# A helical minibinder against ribosomal protein L6e

How can a binder cover a hydrophobic surface while also accommodating the positive charges around it? This site on the putative ribosomal protein L6e of Monocercomonoides exilis poses that problem, with aliphatic and aromatic side chains lying among lysines and arginines. A 94-residue minibinder meets it with two helices, preceded by an acidic tail.

Target sequence: MKLCKPGQIAIVLAGRNKGRRVVCLKNLKNGLILCTGPYKMNGVPLRRFNRAYLILTKTRVNVSKVDLSGVREDMFRKKKLRFKKAHKDDFTQKKQRARNTKRTKELLALQKKIDKPLMDSIRKIPRMQGYLKSFFTLTNTQRPHMMRF

Starting binder: GDDDDDDDDDDDEDASADEAVILRLAKRLLRAMMRQMRSDYKEMRKAKGNKKKREYLRENLENHLQLMKDIEEQFPDDPEIRRRVRKAEKEFSN

In silico complex, binder last:
């Protein structure tokens, strides 16, 4: 599968954001790409996307002013909120919730930091805001692995 | 040849199932694009005397057609996708 170019627009085929367009920011390990809508434009936060479920387009936006230096891949790991009952105590659950809260605050701050310059670049391109805010009418009830045709 | 598939393909079988799902999702997206393009084309034809609206809708059609071609580029060997892209080109490029 072809890697993304920074600033390239992609269409999401599956998952919570299917039918949305996203801006690709950085190629990550294991076939993942860091993307955002940006969040203020269409509600898609900074997330890792599997390249196989993206359609890369020929459209690019300028991301030269987007600072990715604060990005760590451990920020995007799945939250560990489910514990086996045999291993659960209040102390362990409180410690895990505190780590999740700190990571969420870091992601929100990073999202704002990236959204601002990205929105500035998008505003310079005619009709790009409307393009990114729109989506194709794919229902959110369809699962990628359980599609029926 | 036939025995090689059984010995080598446990991970490839999972990848093939994922690829089939991805292809079906791409076809669903392509159908959604066709519906939007048909709606925009009808609206453009109704917008007589409004040059600015007609130009806006023409640009939408051209952008969607390019998106369909981008999908085709990712699945170049699928005849249904190729057929639908050709149909859209014929229907909306004139």
């Amino acid at each position: 599968m072809k890697l993304c170019k920074p600033g390239q627009i992609a269409i999401v085929l599956a998952g919570r954001n299917k039918g949305r367009r996203v801006v690709c920011l950085k190629n990550l390990k294991n076939g993942l790409i860091l993307c955002t809508g940006p969040y203020k434009m269409n509600g898609v936060p900074l997330r890792r996307f599997n390249r196989a479920y993206l359609i890369l387009t020929k459209t690019r936006v300028n991301v030269s002013k987007v600072d990715l230096s604060g990005v760590r891949e451990d920020m995007f790991r799945k939250k560990k909120l489910r514990f086996k009952k045999a291993h659960k105590d209040d102390f362990t659950q409180k410690k895990q919730r505190a780590r999740n809260t700190k990571r969420t605050k870091e992601l929100l701050a990073l999202q704002k930091k990236i959204d601002k310059p990205l929105m500035d670049s998008i505003r310079k391109i005619p009709r790009m805001q409307g393009y990114l805010k729109s989506f194709f009418t794919l229902t959110n009830t369809q699962r990628p692995h359980m599609m029926r045709f | 040849g036939d025995d090689d598939d059984d010995d080598d393909d446990d991970d490839d079988e999972d990848a093939s199932a994922d690829e089939a799902v991805i292809l079906r999702l791409a076809k669903r997206l392509l159908r959604a694009m066709m519906r939007q393009m048909r709606s925009d084309y009808k609206e453009m034809r109704k917008a007589k005397g409004n040059k600015k609206k007609r130009e806006y809708l023409r640009e939408n059609l051209e952008n969607h057609l390019q998106l369909m071609k981008d999908i085709e580029e990712q699945f170049p060997d699928d005849p249904e996708i190729r057929r639908r892209v050709r149909k859209a080109e014929k229907e909306f490029s004139n």

All structures and binding outcomes here are computed, and none is measured. Each variant is built on the incumbent, the best design so far.

## Helix 2 and its neighbors

F75Y changes a binder loop residue, Phe75, that only grazes the target's Ile55. According to the prediction, the variant binds better than the starting design. Tyr75 still only grazes Ile55, though the binder shifts, so the contacts do not explain the benefit of the added hydroxyl. F75Y is kept.

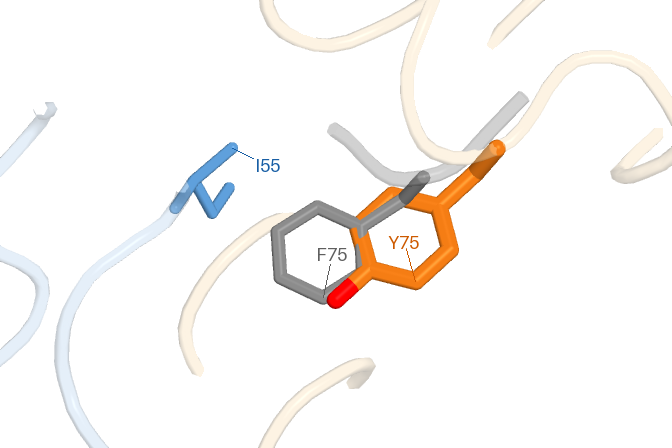
F75Y beside target Ile55, with the old side chain gray, the new one orange and target residues blue. Dashes in these pictures mark polar contacts in a single prediction; some don't hold up in repeat predictions, and the text doesn't count them.

M33E+Y56V replaces Met33, which rests on target Phe136, and Tyr56, which lies against target Met147 and Phe149. With these changes, predicted binding appears unaffected, and the incumbent stays. Glu33 hardly reaches Phe136 and Val56 has no lasting partner. New contacts in the shifted pose, including a hydrogen bond from binder Gln74 to target Arg51, may compensate.

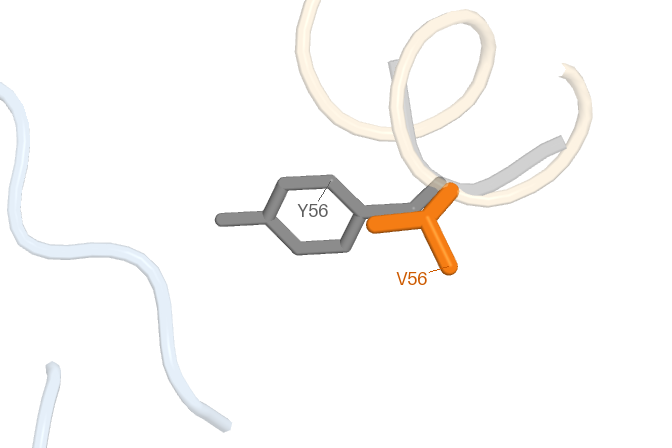
Y56V, with no target residue near enough to draw.

D9E+L29Y alters Asp9, salt-bridged to target Arg48, and Leu29, nestled among target Leu13, Gly19, Phe136 and Leu138. Compared with the incumbent, this binder shows a large loss of predicted affinity. No reliable pose emerges. A bulky, polar-tipped tyrosine may fit that hydrophobic patch poorly, but the tail change could also contribute.

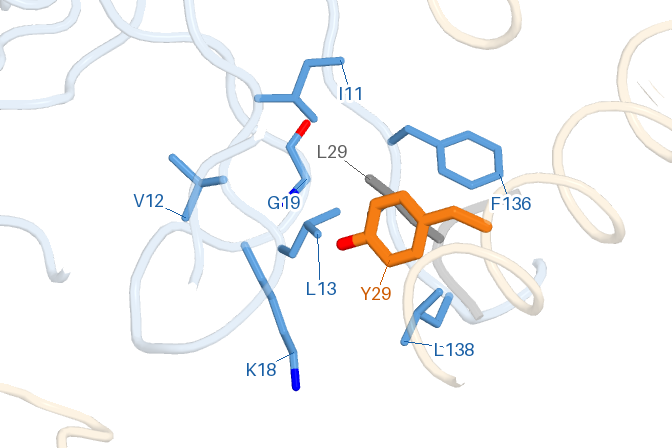
L29Y among target Ile11, Leu13, Gly19, Phe136 and Leu138.

I71L moves a branch in the side chain that leans on target Ile55. The variant is predicted to bind no differently from the incumbent and is set aside. Leu71 keeps the same partner, suggesting that this contact tolerates more than one aliphatic shape.

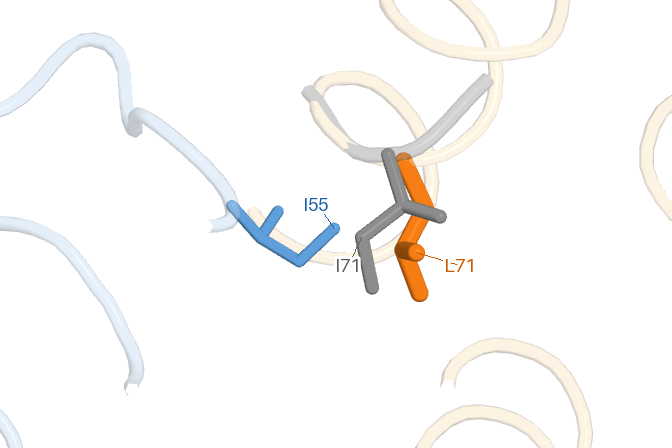
I71L beside target Ile55.

D70L replaces Asp70, which sits against target Thr57 and hydrogen-bonds to target Tyr131. In its presence, modelled binding appears greatly diminished. Leu70 still meets Thr57 in a shifted pose but has no side-chain oxygen to accept a hydrogen bond. The position probably needs polar character.

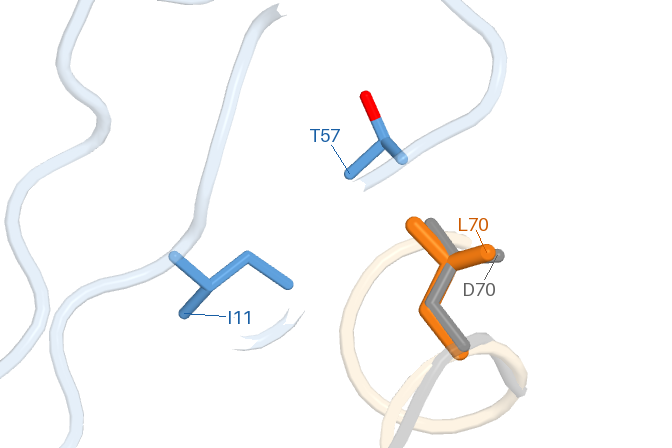
D70L near target Ile11 and Thr57.

## The flanks and the hydrophobic center

D11N+I22E changes Asp11, which brushes target Lys78, and Ile22, which covers target Ala52 and Tyr53. Relative to the incumbent, computed affinity falls steeply. The binder cannot be placed with confidence. Burying a carboxylate where isoleucine sat is a plausible cost, although it cannot be separated from the loss of a tail charge.

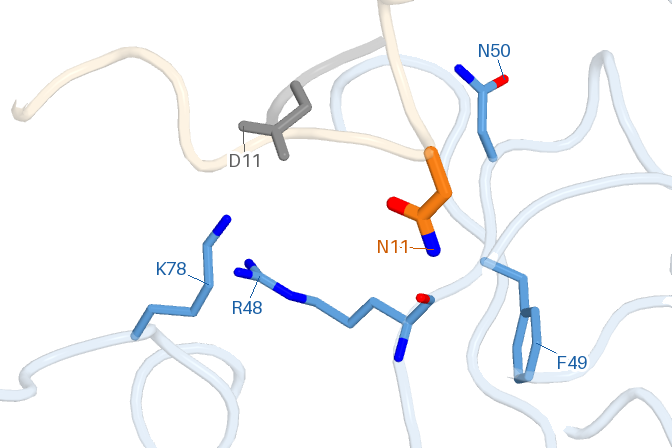
D11N laid onto the earlier pose, near target Arg48, Phe49, Asn50 and Lys78.

K53Y+Y56M replaces Lys53 and Tyr56, both touching target Phe149, with Tyr56 also on target Met147. The prediction puts this variant level with the incumbent, which stays. Tyr53 finds target Pro144 and His145, while Met56 makes no stable contact. As with Val56, the aromatic ring at this position seems dispensable, at least alongside a second change.

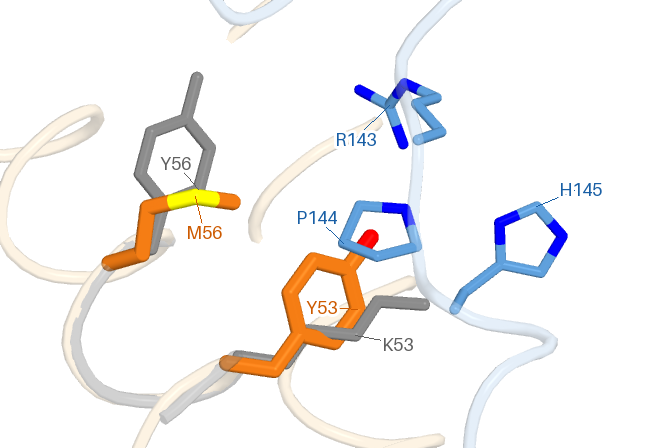
K53Y+Y56M near target Arg143, Pro144 and His145.

L29M+A32I changes Leu29, in its patch around target Leu13 and Phe136, and Ala32, which touches target Phe136 and Leu138. With this pair, predicted binding appears diminished. Met29 reaches target Ile11, Leu13 and Leu138, and Ile32 keeps Leu138, but neither holds Phe136. Poorer coverage of that ring may be the cause, through either change.

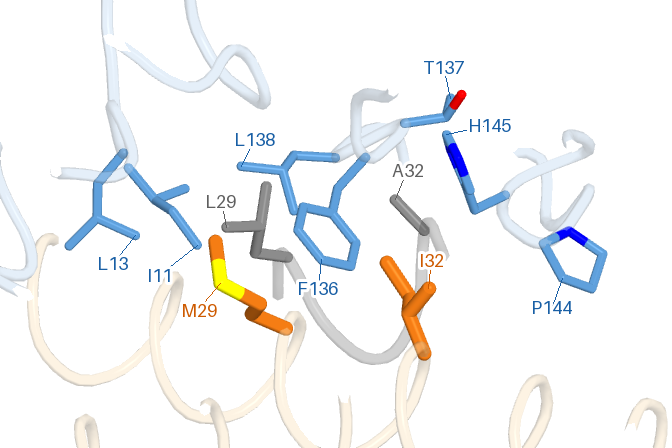
L29M+A32I with target Ile11, Leu13, Phe136 and Leu138.

A15V+N63R alters Ala15, which has no regular partner, and Asn63, which hydrogen-bonds to the target's Gly130 backbone and lies on its Tyr131. Against the incumbent, the binder shows essentially no change in expected affinity and is not kept. Val15 remains unengaged, and Arg63 retains Tyr131 without the hydrogen bond. New packing by binder Arg28 on target Leu138 and Thr139 may offset that loss.

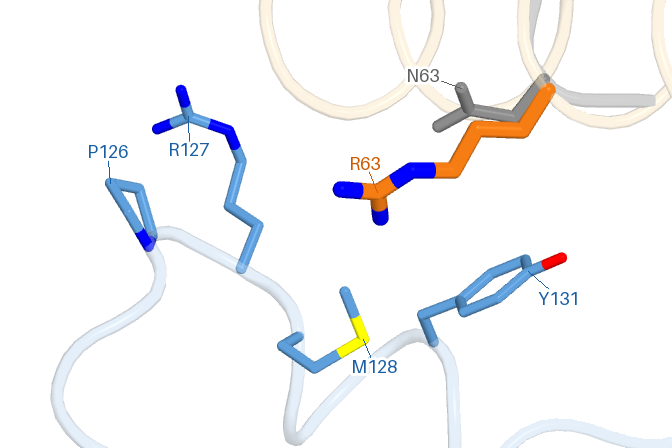
N63R near target Pro126, Arg127, Met128 and Tyr131.

A17P+H64N replaces Ala17, in light contact with target Ala52, and His64, which rests on target Phe136. According to the prediction, the variant binds better than the incumbent, and both changes are carried forward. Pro17 settles on target Ala52 and Tyr53, while Asn64 only skims target Arg21 and Phe136. In the shifted pose, binder Arg28 hydrogen-bonds to the backbone of target Leu13. Proline may stiffen the loop while adding nonpolar surface, but neither change is tested alone.

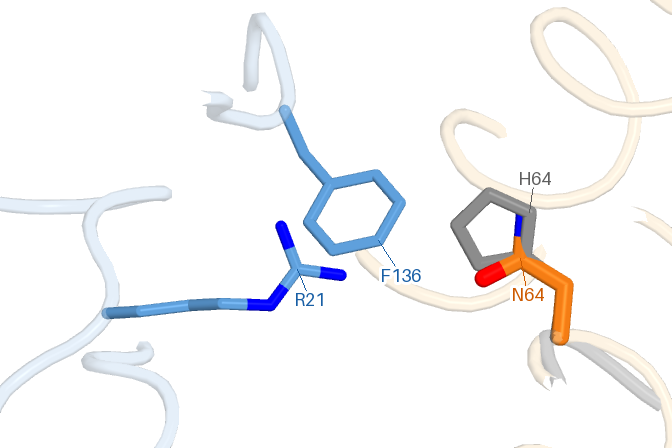
H64N beside target Arg21 and Phe136.

## Along helix 1

R28L replaces the arginine that bonds to the target's Leu13 backbone and lies along its Leu138. In the presence of R28L, computed binding appears weaker. Leu28 touches target Asn140 instead, and binder Glu73 and Gln74 lose polar contacts as the pose moves. The arginine's hydrogen bond probably helps position the binder.

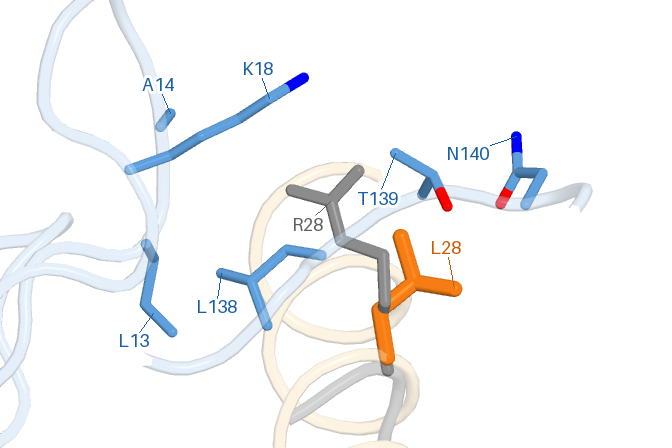
R28L near target Leu13, Leu138 and Asn140.

S39R changes a serine with no persistent target contact. Compared with the incumbent, the binder shows no change in predicted affinity, and Ser39 stays. Arg39 finds no partner either, which likely explains why its size and charge matter little.

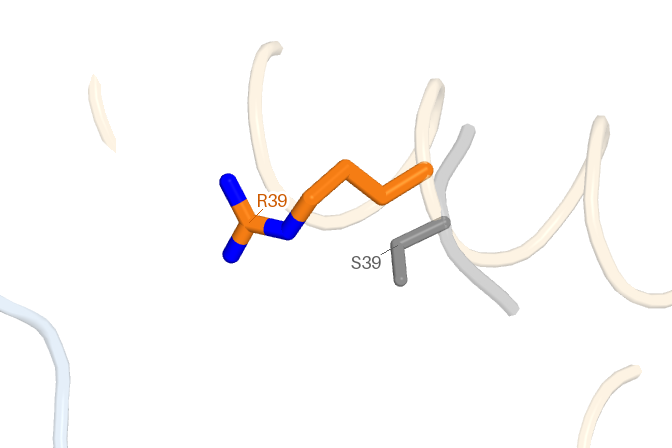
S39R, with no target residue within drawing range.

D14G+L29A trims Asp14, hydrogen-bonded to target Asn50 and Tyr53, and Leu29, now against target Ile11, Leu13, Phe136 and Leu138. The variant is predicted to bind far worse than the incumbent. Gly14 merely brushes Asn50, Ala29 scarcely reaches Leu13, and binder Arg28 loses its hydrogen bond. Both a loosened loop and an underfilled hydrophobic patch could contribute.

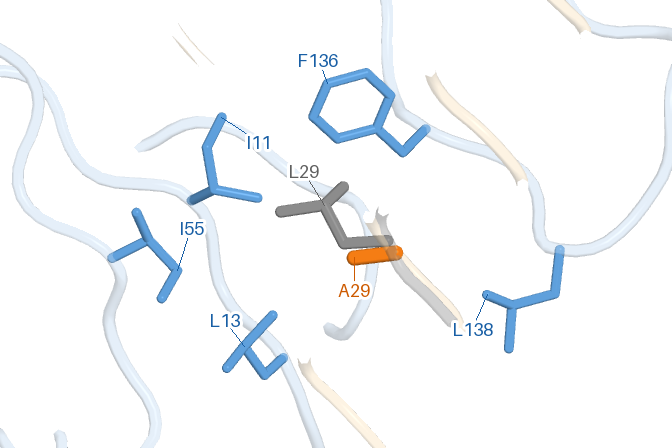
L29A among target Ile11, Leu13, Ile55, Phe136 and Leu138.

R28E+N60Q reverses the charge beside target Leu13 and Leu138 and lengthens Asn60, which grazes target Phe149. With both changes, modelled binding appears diminished. Glu28 keeps Leu138 but lacks the bond to Leu13, and Gln60 has no stable partner. The result fits R28L, since neither replacement side chain can donate to a backbone carbonyl, though N60Q may share the cost.

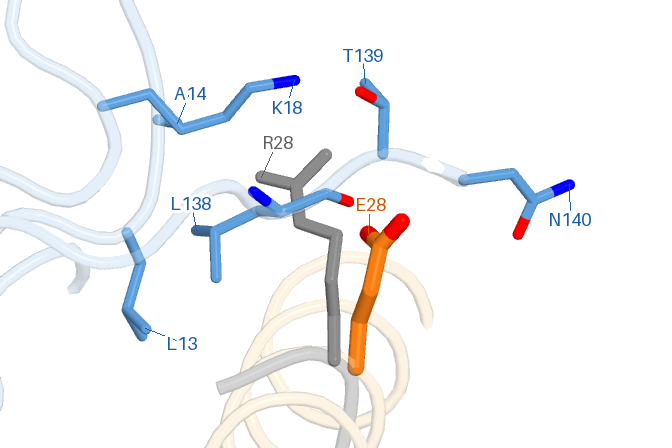
R28E near target Leu13, Lys18 and Leu138.

L29F+E59Q enlarges Leu29 in the hydrophobic patch and neutralizes Glu59, salt-bridged to target Arg127. Beside the incumbent, this binder shows a large loss of predicted affinity. Phe29 keeps leucine's partners and adds target Gly19, yet binder Arg28 loses its hydrogen bond. Gln59 still hydrogen-bonds to Arg127, without the charge pairing. The ring may displace the helix, the salt bridge may be missed, or both.

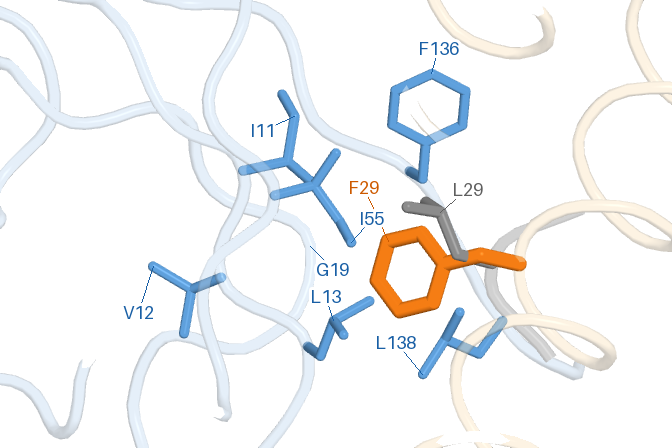
L29F among target Ile11, Leu13, Gly19, Phe136 and Leu138.

## The acidic tail and the target's Ile55 strand

D7E+I71V lengthens Asp7, which skims target Lys80, and shortens Ile71, which leans on target Ile55. According to the prediction, the variant binds better than the incumbent, and both changes are kept. Glu7 and Val71 retain those contacts, while binder Gln74 gains a hydrogen bond to the backbone of target Leu54. Valine may let the helix settle differently, but that bond also appears in poorer variants, so the cause remains uncertain.

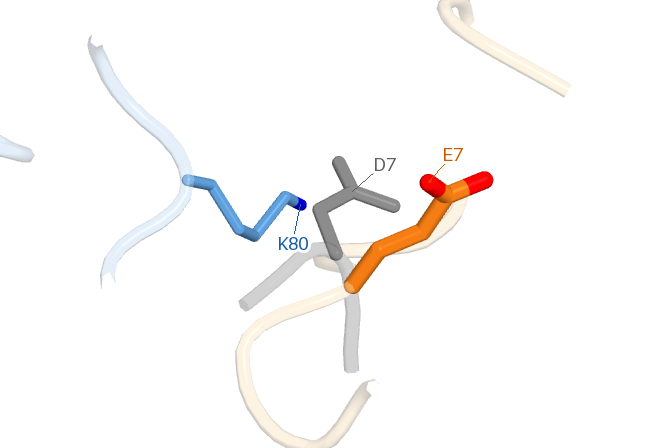
D7E beside target Lys80.

## The whole interface

The best design carries D7E+A17P+H64N+I71V+F75Y. It is predicted to bind far better than the start, with a confidently modelled interface.

Final binder: GDDDDDEDDDDDEDASPDEAVILRLAKRLLRAMMRQMRSDYKEMRKAKGNKKKREYLRENLENNLQLMKDVEEQYPDDPEIRRRVRKAEKEFSN

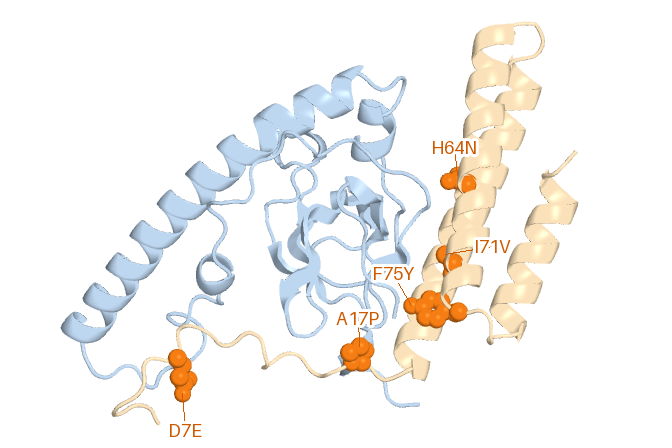
The final complex, with the target pale blue, the binder pale orange and side chains that differ from the start as orange spheres.

The predictions favor a closely fitted hydrophobic center, with binder Leu29 and Leu67 over target Ile11 and Phe136, and binder Pro17, Ile22 and Leu25 around target Tyr53. Target Ile55 takes an aliphatic residue at binder position 71, with tyrosine preferred to phenylalanine at 75.

Around that center, they favor polar partners: binder Arg28 for the target's Leu13 backbone and binder Asp70 beside its Thr57 and Lys58. The final model also bonds binder Gln74 to the target's Leu54 and Leu56 backbone, and pairs binder Asp6, Asp11, Glu59 and Glu73 with target Arg99, Arg48, Arg127 and Lys58, respectively.

The clearest thing to avoid is leucine in place of binder Arg28 or Asp70. Paired changes also argue against a charge at position 22 and against replacing Leu29, where smaller, more flexible and aromatic side chains all accompany weaker predicted binding.